Designing a minibinder against an actinomycete ester cyclase

The target was an ester cyclase from Actinomycetes, and the sequence used may represent a single domain of the protein.

Target sequence: MFPMTEPLGPAEVVEAINGARRVGDFDAALAYIAVESLDQGERVTREDWRRKWEAMRSGVEGLEITTEGSVVSGDWVANRYTVRGAHTGDFFGQAPTGRDFAITGMDMVRVRDGQLVEHWMVAEGL

The binding site lay mostly on the target's beta strands, which presented the nonpolar side chains of Val71, Trp76, Ala78, Met106, Met108, Trp120 and Val122. Target residues Gln40, Ser73, Arg80 and Glu124 offered polar groups, and a loop added Phe91 and Phe92.

Starting binder sequence: SKVDFEKEAKELEKGFEKAKTQKERKKVWRKQFRKFSKVLPNGLVTADNKKDIAQYLKDAHKLHKKYIGDGFS

The predicted pose of the binder on its target:
């Protein structure tokens, strides 16, 4: 019961989001994101997050994101991960190549009261 | 031995400014990104370092959007 009386820390929040996204349960993932949050410096809603995740799945067949390492400091976690899949649809204005890829990404997530409130990310690119 | 995140962001910007084509800009990005990505998250994230790392991610994101376009998010 003690873990249920304290909010999840930043690493646990990110892993919960990733786990829910992996099985396509976006409602479960969004429960770990604040009603409003900062994504890449812009104020966004949960629906903005859902739309982004849907676009990623539409552009990349077999999308898999594997966490390679994490470092926690206070209410932040920095993550390095590998993004894999086949580039089969439009992806952020890039026409599909049809090729399999594996690229490195990094992000930092700030968590408050068991919810993501701020996210910054860069990735290697296709 | 300590990563100078401000210097890295400035070097990335200079590399983008010198590039003449999108192929060259993507090459600048991959080279600079891979250099930096080898230290994250292996770098120590402390109160002081987390501000510097967060600022670099913000700067790098904005530079990528300006010179190449949107990426994964």
């Amino acid at each position: 019961m003690f873990p249920m009386t304290e909010p999840l820390g930043p690493a646990e929040v990110v892993e919960a989001i990733n786990g829910a996204r992996r099985v396509g349960d976006f409602d479960a993932a969004l429960a770990y994101i604040a009603v409003e949050s900062l994504d890449q410096g812009e104020r966004v809603t949960r629906e903005d997050w859902r739309r982004k995740w849907e676009a990623m799945r539409s552009g990349v067949e077999g999308l898999e994101i594997t966490t390679e390492g994490s470092v926690v400091s206070g209410d932040w976690v920095a993550n390095r991960y590998t993004v894999r899949g086949a580039h089969t649809g439009d992806f952020f204005g890039q026409a599909p190549t049809g090729r399999d890829f594996a690229i490195t990404g990094m992000d930092m997530v700030r968590v408050r009261d068991g919810q993501l409130v701020e996210h910054w990310m860069v990735a290697e690119g296709l | 031995s300590k990563v100078d995140f401000e210097k890295e962001a400035k070097e990335l910007e200079k590399g983008f400014e010198k590039a003449k084509t999108q192929k060259e800009r993507k090459k600048v990005w991959r080279k600079q990104f891979r250099k930096f990505s080898k230290v994250l998250p292996n770098g120590l994230v402390t109160a002081d370092n987390k501000k510097d790392i967060a600022q670099y991610l913000k700067d790098a994101h904005k530079l990528h959007k300006k010179y190449i376009g949107d990426g994964f998010s």

This 73-residue minibinder met the site with its second and third helices, the loop between them and its C-terminal tail. Each mutant was made from the best design so far and ranked against it. All structures and outcomes described here were computed, and none was measured in an experiment.

1. The first mutant changed binder Asp70 to Met, at a tail position with no lasting contact with the target. The substitution was predicted to be harmless. Methionine found no steady partner either, which probably explained the indifference, although binder Pro41 lost contact with target Val71. A tie was not carried forward, so the starting design stayed in place.

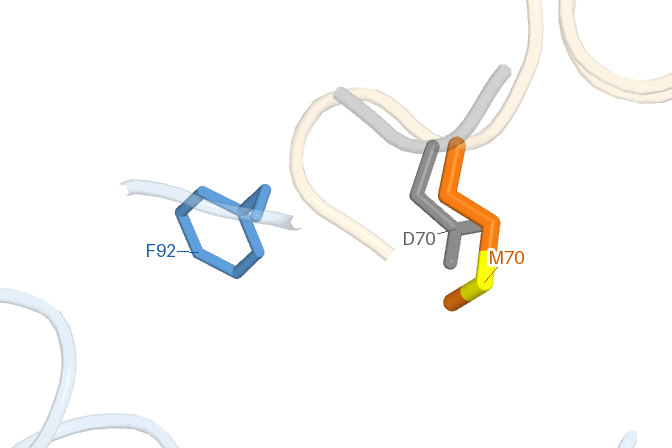
Binder Asp70 to Met is shown with target Phe92, with the old side chain in gray, the new one in orange and the target in blue. Each close-up shows one of several predicted models, with close polar atoms joined by dashes; some don't hold up in repeat predictions, and the text doesn't count them.

2. Binder Ser37, in the second helix, only grazed target Arg80 and Thr104. Changing Ser37 to Ala was predicted to be harmful, and the mutant could not be placed reliably on the target. The small hydroxyl group may have mattered near these polar residues, but such faint contacts did not explain the result.

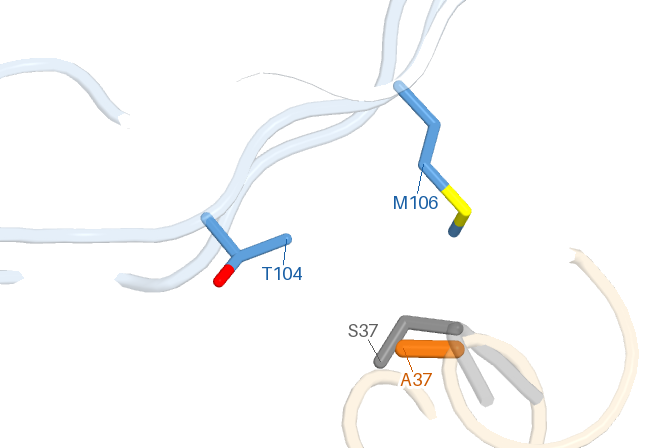
Binder Ser37 to Ala is shown with target Thr104 and Met106.

3. In the binder's third helix, Ile53 to Trp enlarged a side chain that rested on target Met108. The prediction was essentially unchanged, and isoleucine stayed. Tryptophan lay against target Met106 instead, while binder Val45 gained target Ala78 and binder Pro41 lost target Val71. One set of nonpolar contacts seemed to have been traded for another of similar worth.

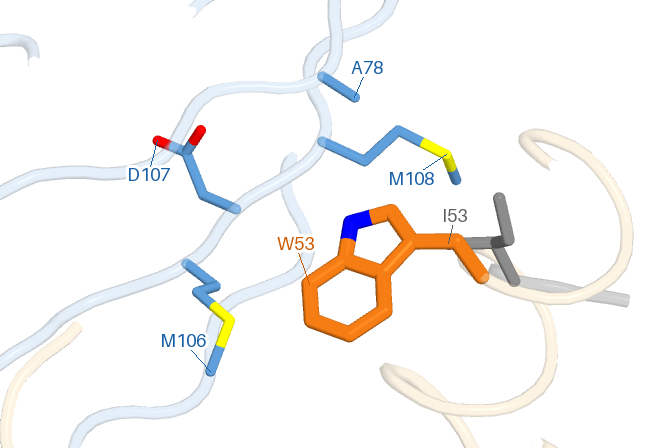
Binder Ile53 to Trp appears beside target Ala78, Met106, Asp107 and Met108.

4. Binder Arg30, in the second helix, lay against target Glu124 and hydrogen-bonded to the backbone of target Leu126. Arg30 to Lys came out as harmless in the prediction and was not kept. Lysine bonded to the backbone of target Gly125 instead, and binder Pro41 lost target Val71. Another basic side chain plausibly suited the neighborhood of the acidic Glu124.

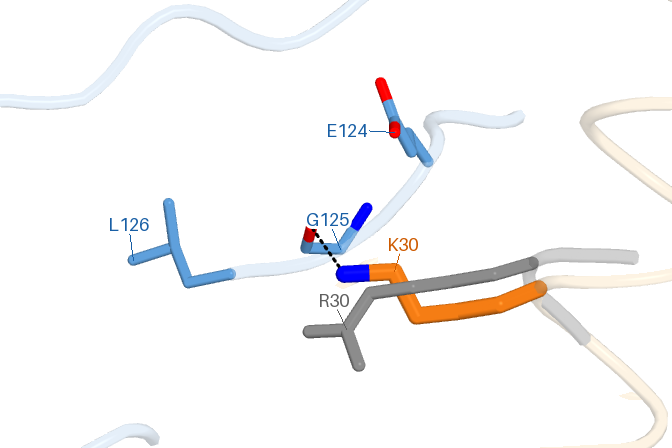
Binder Arg30 to Lys is shown with target Glu124, Gly125 and Leu126.

5. Arg30 to Gln replaced the same binder arginine, the partner of target Glu124 and Leu126, with a neutral amide. This was predicted to be harmful. No dependable bound arrangement emerged, so the reason could only be inferred: glutamine offered hydrogen bonds, but it could not carry a positive charge.

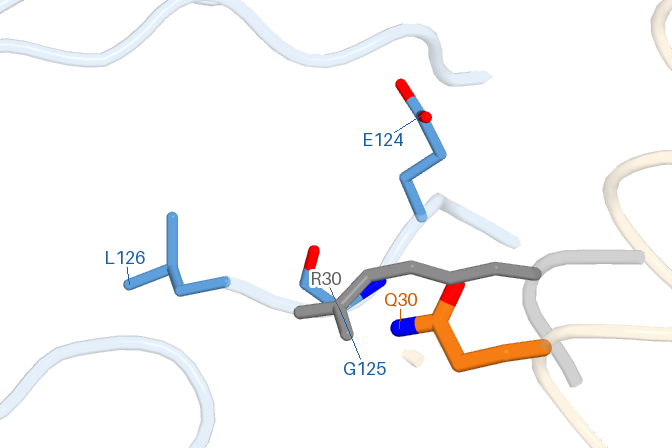
Binder Arg30 to Gln is drawn beside target Glu124, Gly125 and Leu126.

6. Arg30 to Phe put an aromatic ring where the binder had met target Glu124 and the Leu126 backbone. The modelled effect was harmful, and the binder's placement became uncertain. With neither a charge nor a hydrogen-bond donor, the ring was probably a poor match for this polar end of the target.

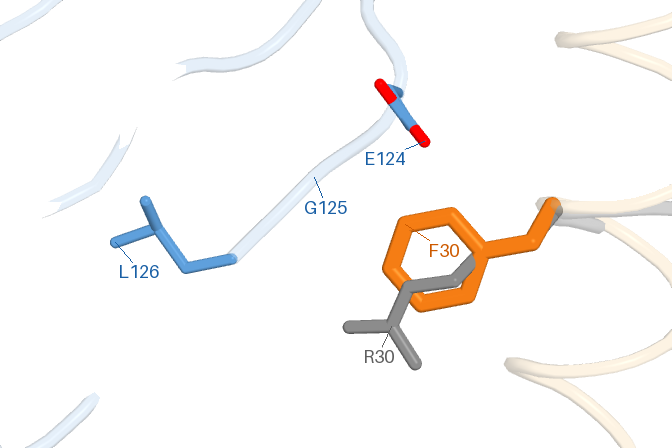
Binder Arg30 to Phe, laid onto the earlier design's pose, is shown with target Glu124, Gly125 and Leu126.

7. Binder Lys58, in the third helix, leaned on target Trp120. Lys58 to Gln was predicted to be harmless, and lysine was retained. Glutamine still reached Trp120, binder Val45 gained target Ala78, and binder Lys50 hydrogen-bonded to the backbone of target Ser73. Charge therefore seemed dispensable at position 58, perhaps because the side chain's methylene groups did the work against the ring.

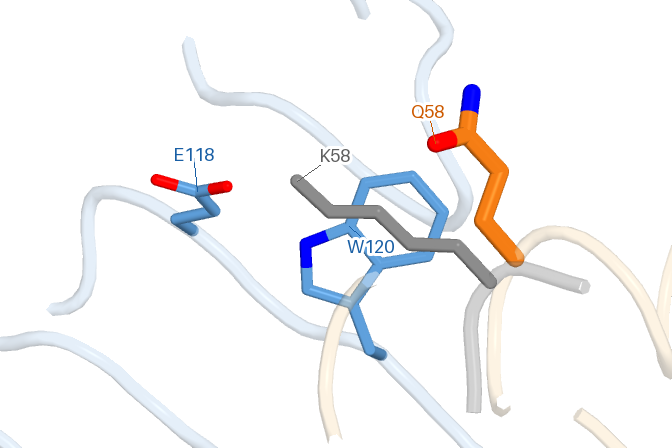
Binder Lys58 to Gln appears with target Glu118 and Trp120.

8. In the binder's tail, Phe72 to Leu altered a residue nestled among target Phe91, Phe92, Ile103 and Ala123. The computed outcome was neutral, so phenylalanine remained. Leucine kept Phe91, Phe92 and Ala123 and exchanged Ile103 for target Met121, while binder Phe36 lost target Met106. This patch apparently accepted an aliphatic side chain as readily as an aromatic one.

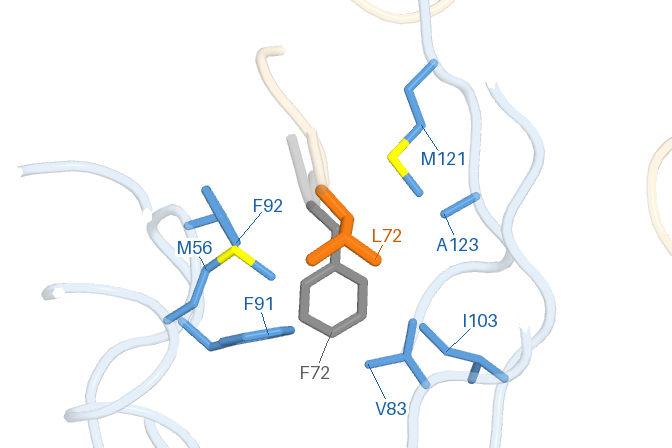
Binder Phe72 to Leu is shown among target residues including Phe91, Phe92, Ile103, Met121 and Ala123.

9. Binder His61, in the third helix, sat against target Gln40 and formed a hydrogen bond with it. His61 to Leu was predicted to be harmful and gave no trustworthy model of the complex. A leucine side chain could not make that bond, which may have left the target's amide without a partner.

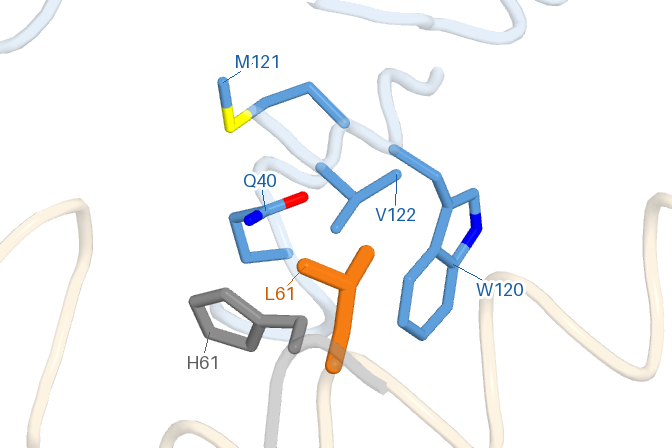
Binder His61 to Leu is drawn with target Gln40, Trp120, Met121 and Val122.

10. Lys58 to Asn placed a short amide at the binder position that rested on target Trp120. The prediction marked it as harmful, with no well-defined binding mode. Since glutamine had been tolerated, the lost charge was an unlikely cause. Asparagine, shorter by one methylene group, probably could not reach the ring as well, and it was also less suited to a helix.

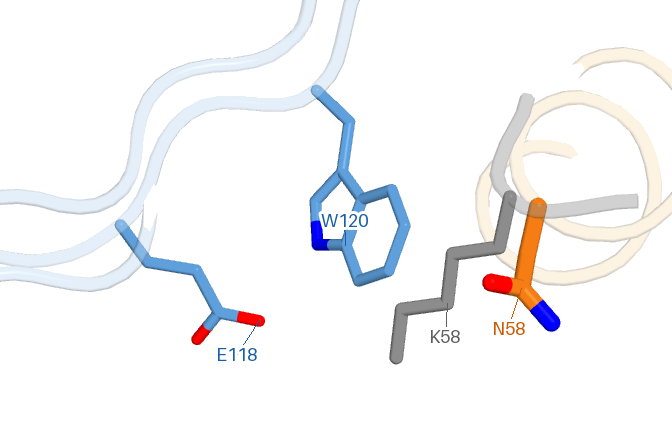
Binder Lys58 to Asn is shown beside target Glu118 and Trp120.

11. Binder Leu40, in the loop between the second and third helices, touched target Met106. Leu40 to Phe was predicted to be very helpful, and this mutant became the best design so far. Phenylalanine kept Met106 and added target Ala78 and Asn79, while its backbone hydrogen-bonded to target Arg80. Nearby, binder Asn42 bonded to the backbone of target Ser70 and met target Val71, and binder Val45 reached Ala78. The broad ring seemed to seat the whole loop more closely on the strands.

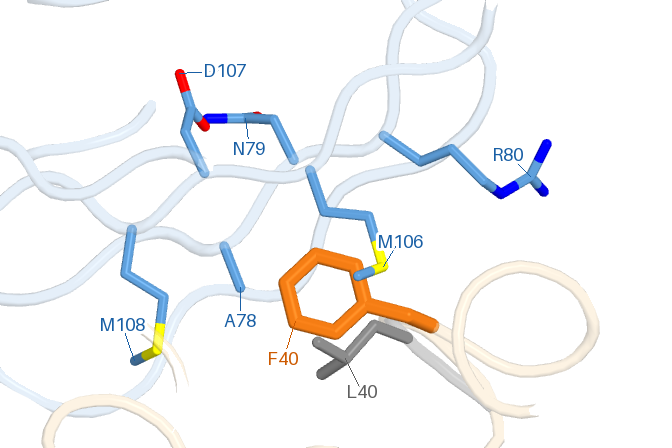
Binder Leu40 to Phe appears with target Ala78, Asn79, Arg80, Met106, Asp107 and Met108.

12. With Phe40 now in place, binder Phe33 to Ile changed a second-helix residue that covered target Thr104, Met106, Val122, Ala123 and Glu124. It was computed to be harmless and was not carried forward. Isoleucine held all of these except Thr104. Binder Asn42 and Lys50 lost their bonds to the target backbone, while the backbone of binder Thr46 gained one to target Ser73. A smaller hydrophobic residue apparently covered enough of the patch.

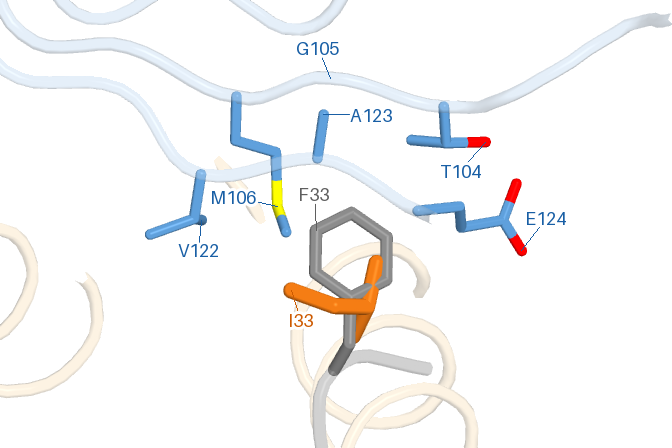
Binder Phe33 to Ile is shown with target Thr104, Gly105, Met106, Val122, Ala123 and Glu124.

13. Gly71 to Thr added a side chain where the binder's tail only brushed target Phe92. It made no appreciable difference to the prediction, and glycine stayed. Threonine skimmed target Phe92 and Ala123, probably too lightly to matter.

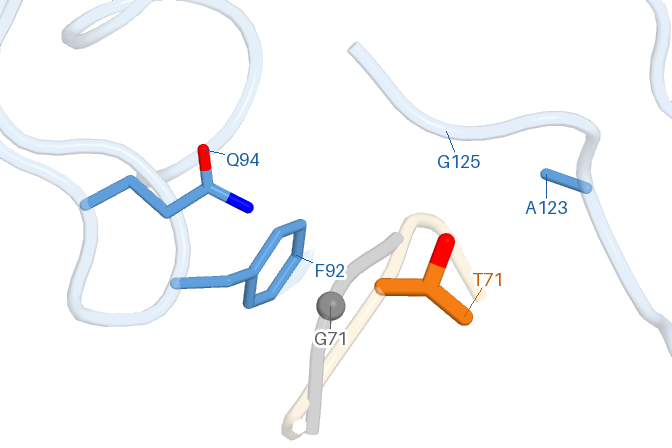
Binder Gly71 to Thr is drawn beside target Phe92, Gln94, Ala123 and Gly125.

14. In the best design so far, binder Leu57 extended from the third helix onto target Asp107, Met108 and Trp120. Leu57 to Val was predicted to be harmful. Valine kept Trp120 but met target Met121 and Val122 in place of Asp107 and Met108. Binder Asn42 lost its bond to target Ser70, and binder Asp70 came against target Phe92. The shorter, beta-branched side chain may have let the helix settle in a less favorable position.

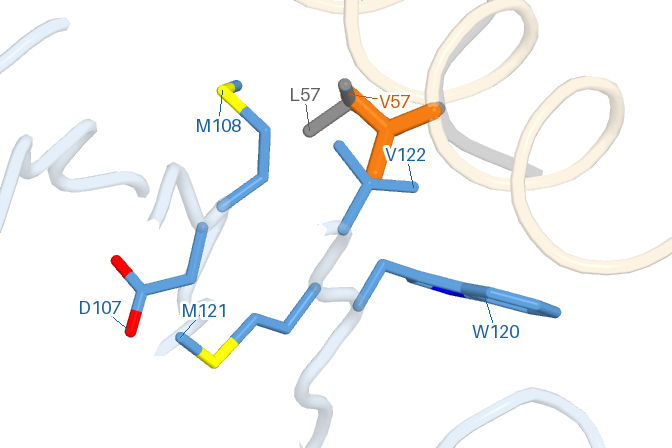
Binder Leu57 to Val appears with target Asp107, Met108, Trp120, Met121 and Val122.

15. Ile53 to Tyr introduced a phenol ring where the binder's third helix touched target Met108. The predicted effect was severely harmful. Tyrosine kept Met108 and added target Ala78, but binder Phe40 now lay against target Arg80 without its backbone hydrogen bond. Binder Arg34 lost a salt bridge with target Glu124, and binder Ser37 lost contact with target Met106. Size alone was a weak explanation, since tryptophan had been tolerated alongside Leu40. Tyrosine may have crowded Phe40 near Ala78, or its hydroxyl may have suited this nonpolar surface poorly.

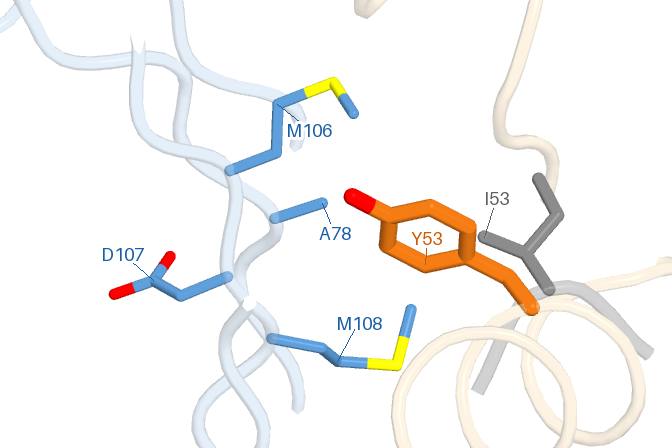
Binder Ile53 to Tyr is shown with target Ala78, Met106, Asp107 and Met108.

16. Binder Ala54, also in the third helix, touched target Trp76 and Met108. Ala54 to Leu was predicted to be helpful, and it joined Phe40 in the best design so far. Leucine kept both partners and reached target Trp120, which binder His61 now touched too, although binder Ile53 lost Met108. The longer side chain probably filled nonpolar space that a methyl group had left open.

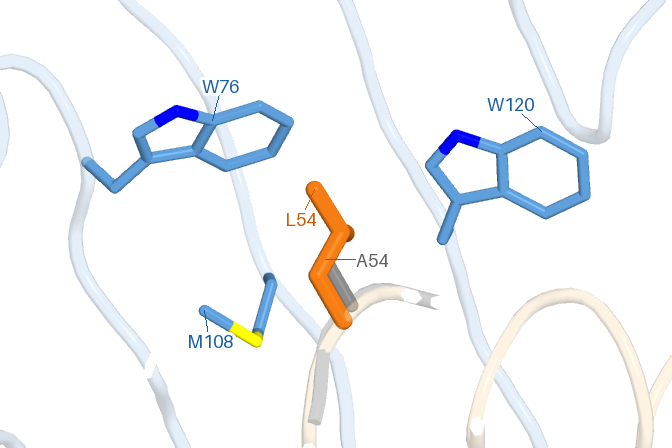
Binder Ala54 to Leu is drawn with target Trp76, Met108 and Trp120.

17. In the design carrying Phe40 and Leu54, binder Arg30 made only glancing contact with target Glu124 and Leu126. Arg30 to His was predicted to be harmless and was not adopted. Histidine lightly touched target Glu124 and Gly125. Although only weakly basic, it may have been an adequate stand-in, or the position may have mattered less than it had in the starting design.

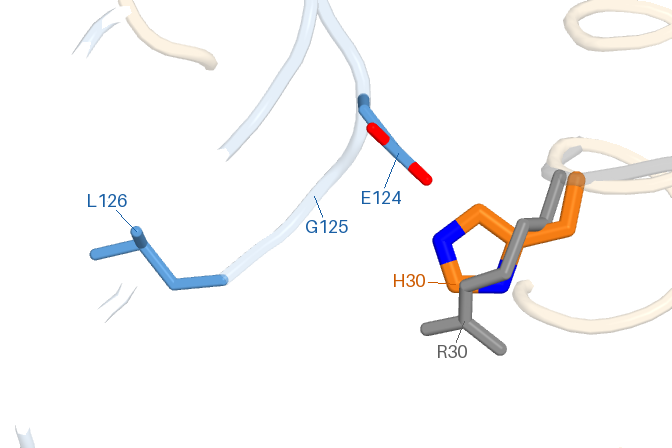
Binder Arg30 to His appears beside target Glu124, Gly125 and Leu126.

The best design overall carried Leu40 to Phe and Ala54 to Leu, and its predicted binding ranked far above that of the start, with a confidently modelled interface.

Final binder sequence: SKVDFEKEAKELEKGFEKAKTQKERKKVWRKQFRKFSKVFPNGLVTADNKKDILQYLKDAHKLHKKYIGDGFS

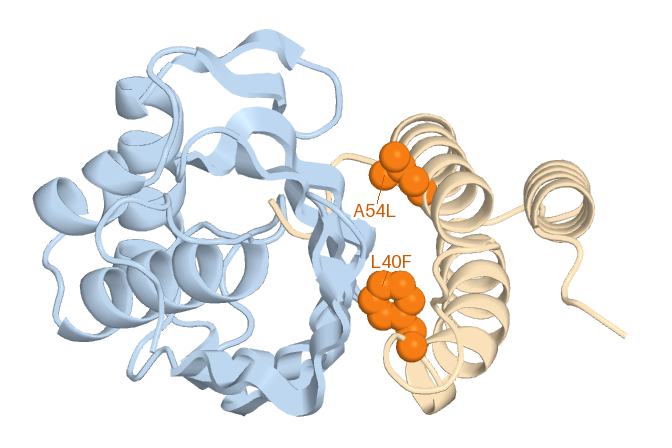
The whole final complex is shown with the target in pale blue, the binder in pale orange and the substituted side chains, Phe40 and Leu54, as orange spheres.

For this target, the predictions favored a binder that covered the strands with well-fitted hydrophobic side chains. They preferred phenylalanine at binder position 40, over target Ala78, Asn79 and Met106, with its backbone bonded to Arg80. They also favored leucines at binder positions 54 and 57, across the surface formed by target Trp76, Met108 and Trp120. Binder positions 33 and 72 made broad contacts, and each accepted either phenylalanine or the aliphatic residue tried there.

Around that core, judged in the starting design, the predictions favored binder His61 as a hydrogen-bond partner for target Gln40, serine at position 37, and a side chain at 58 long enough to lie on target Trp120. Binder position 30, beside target Glu124, suited arginine or lysine, and later tolerated histidine. The predictions argued against shortening binder residues 57 and 58 to valine and asparagine, removing the polar groups at 37 or 61, placing glutamine or phenylalanine at 30 and, most strongly, combining tyrosine at 53 with Phe40.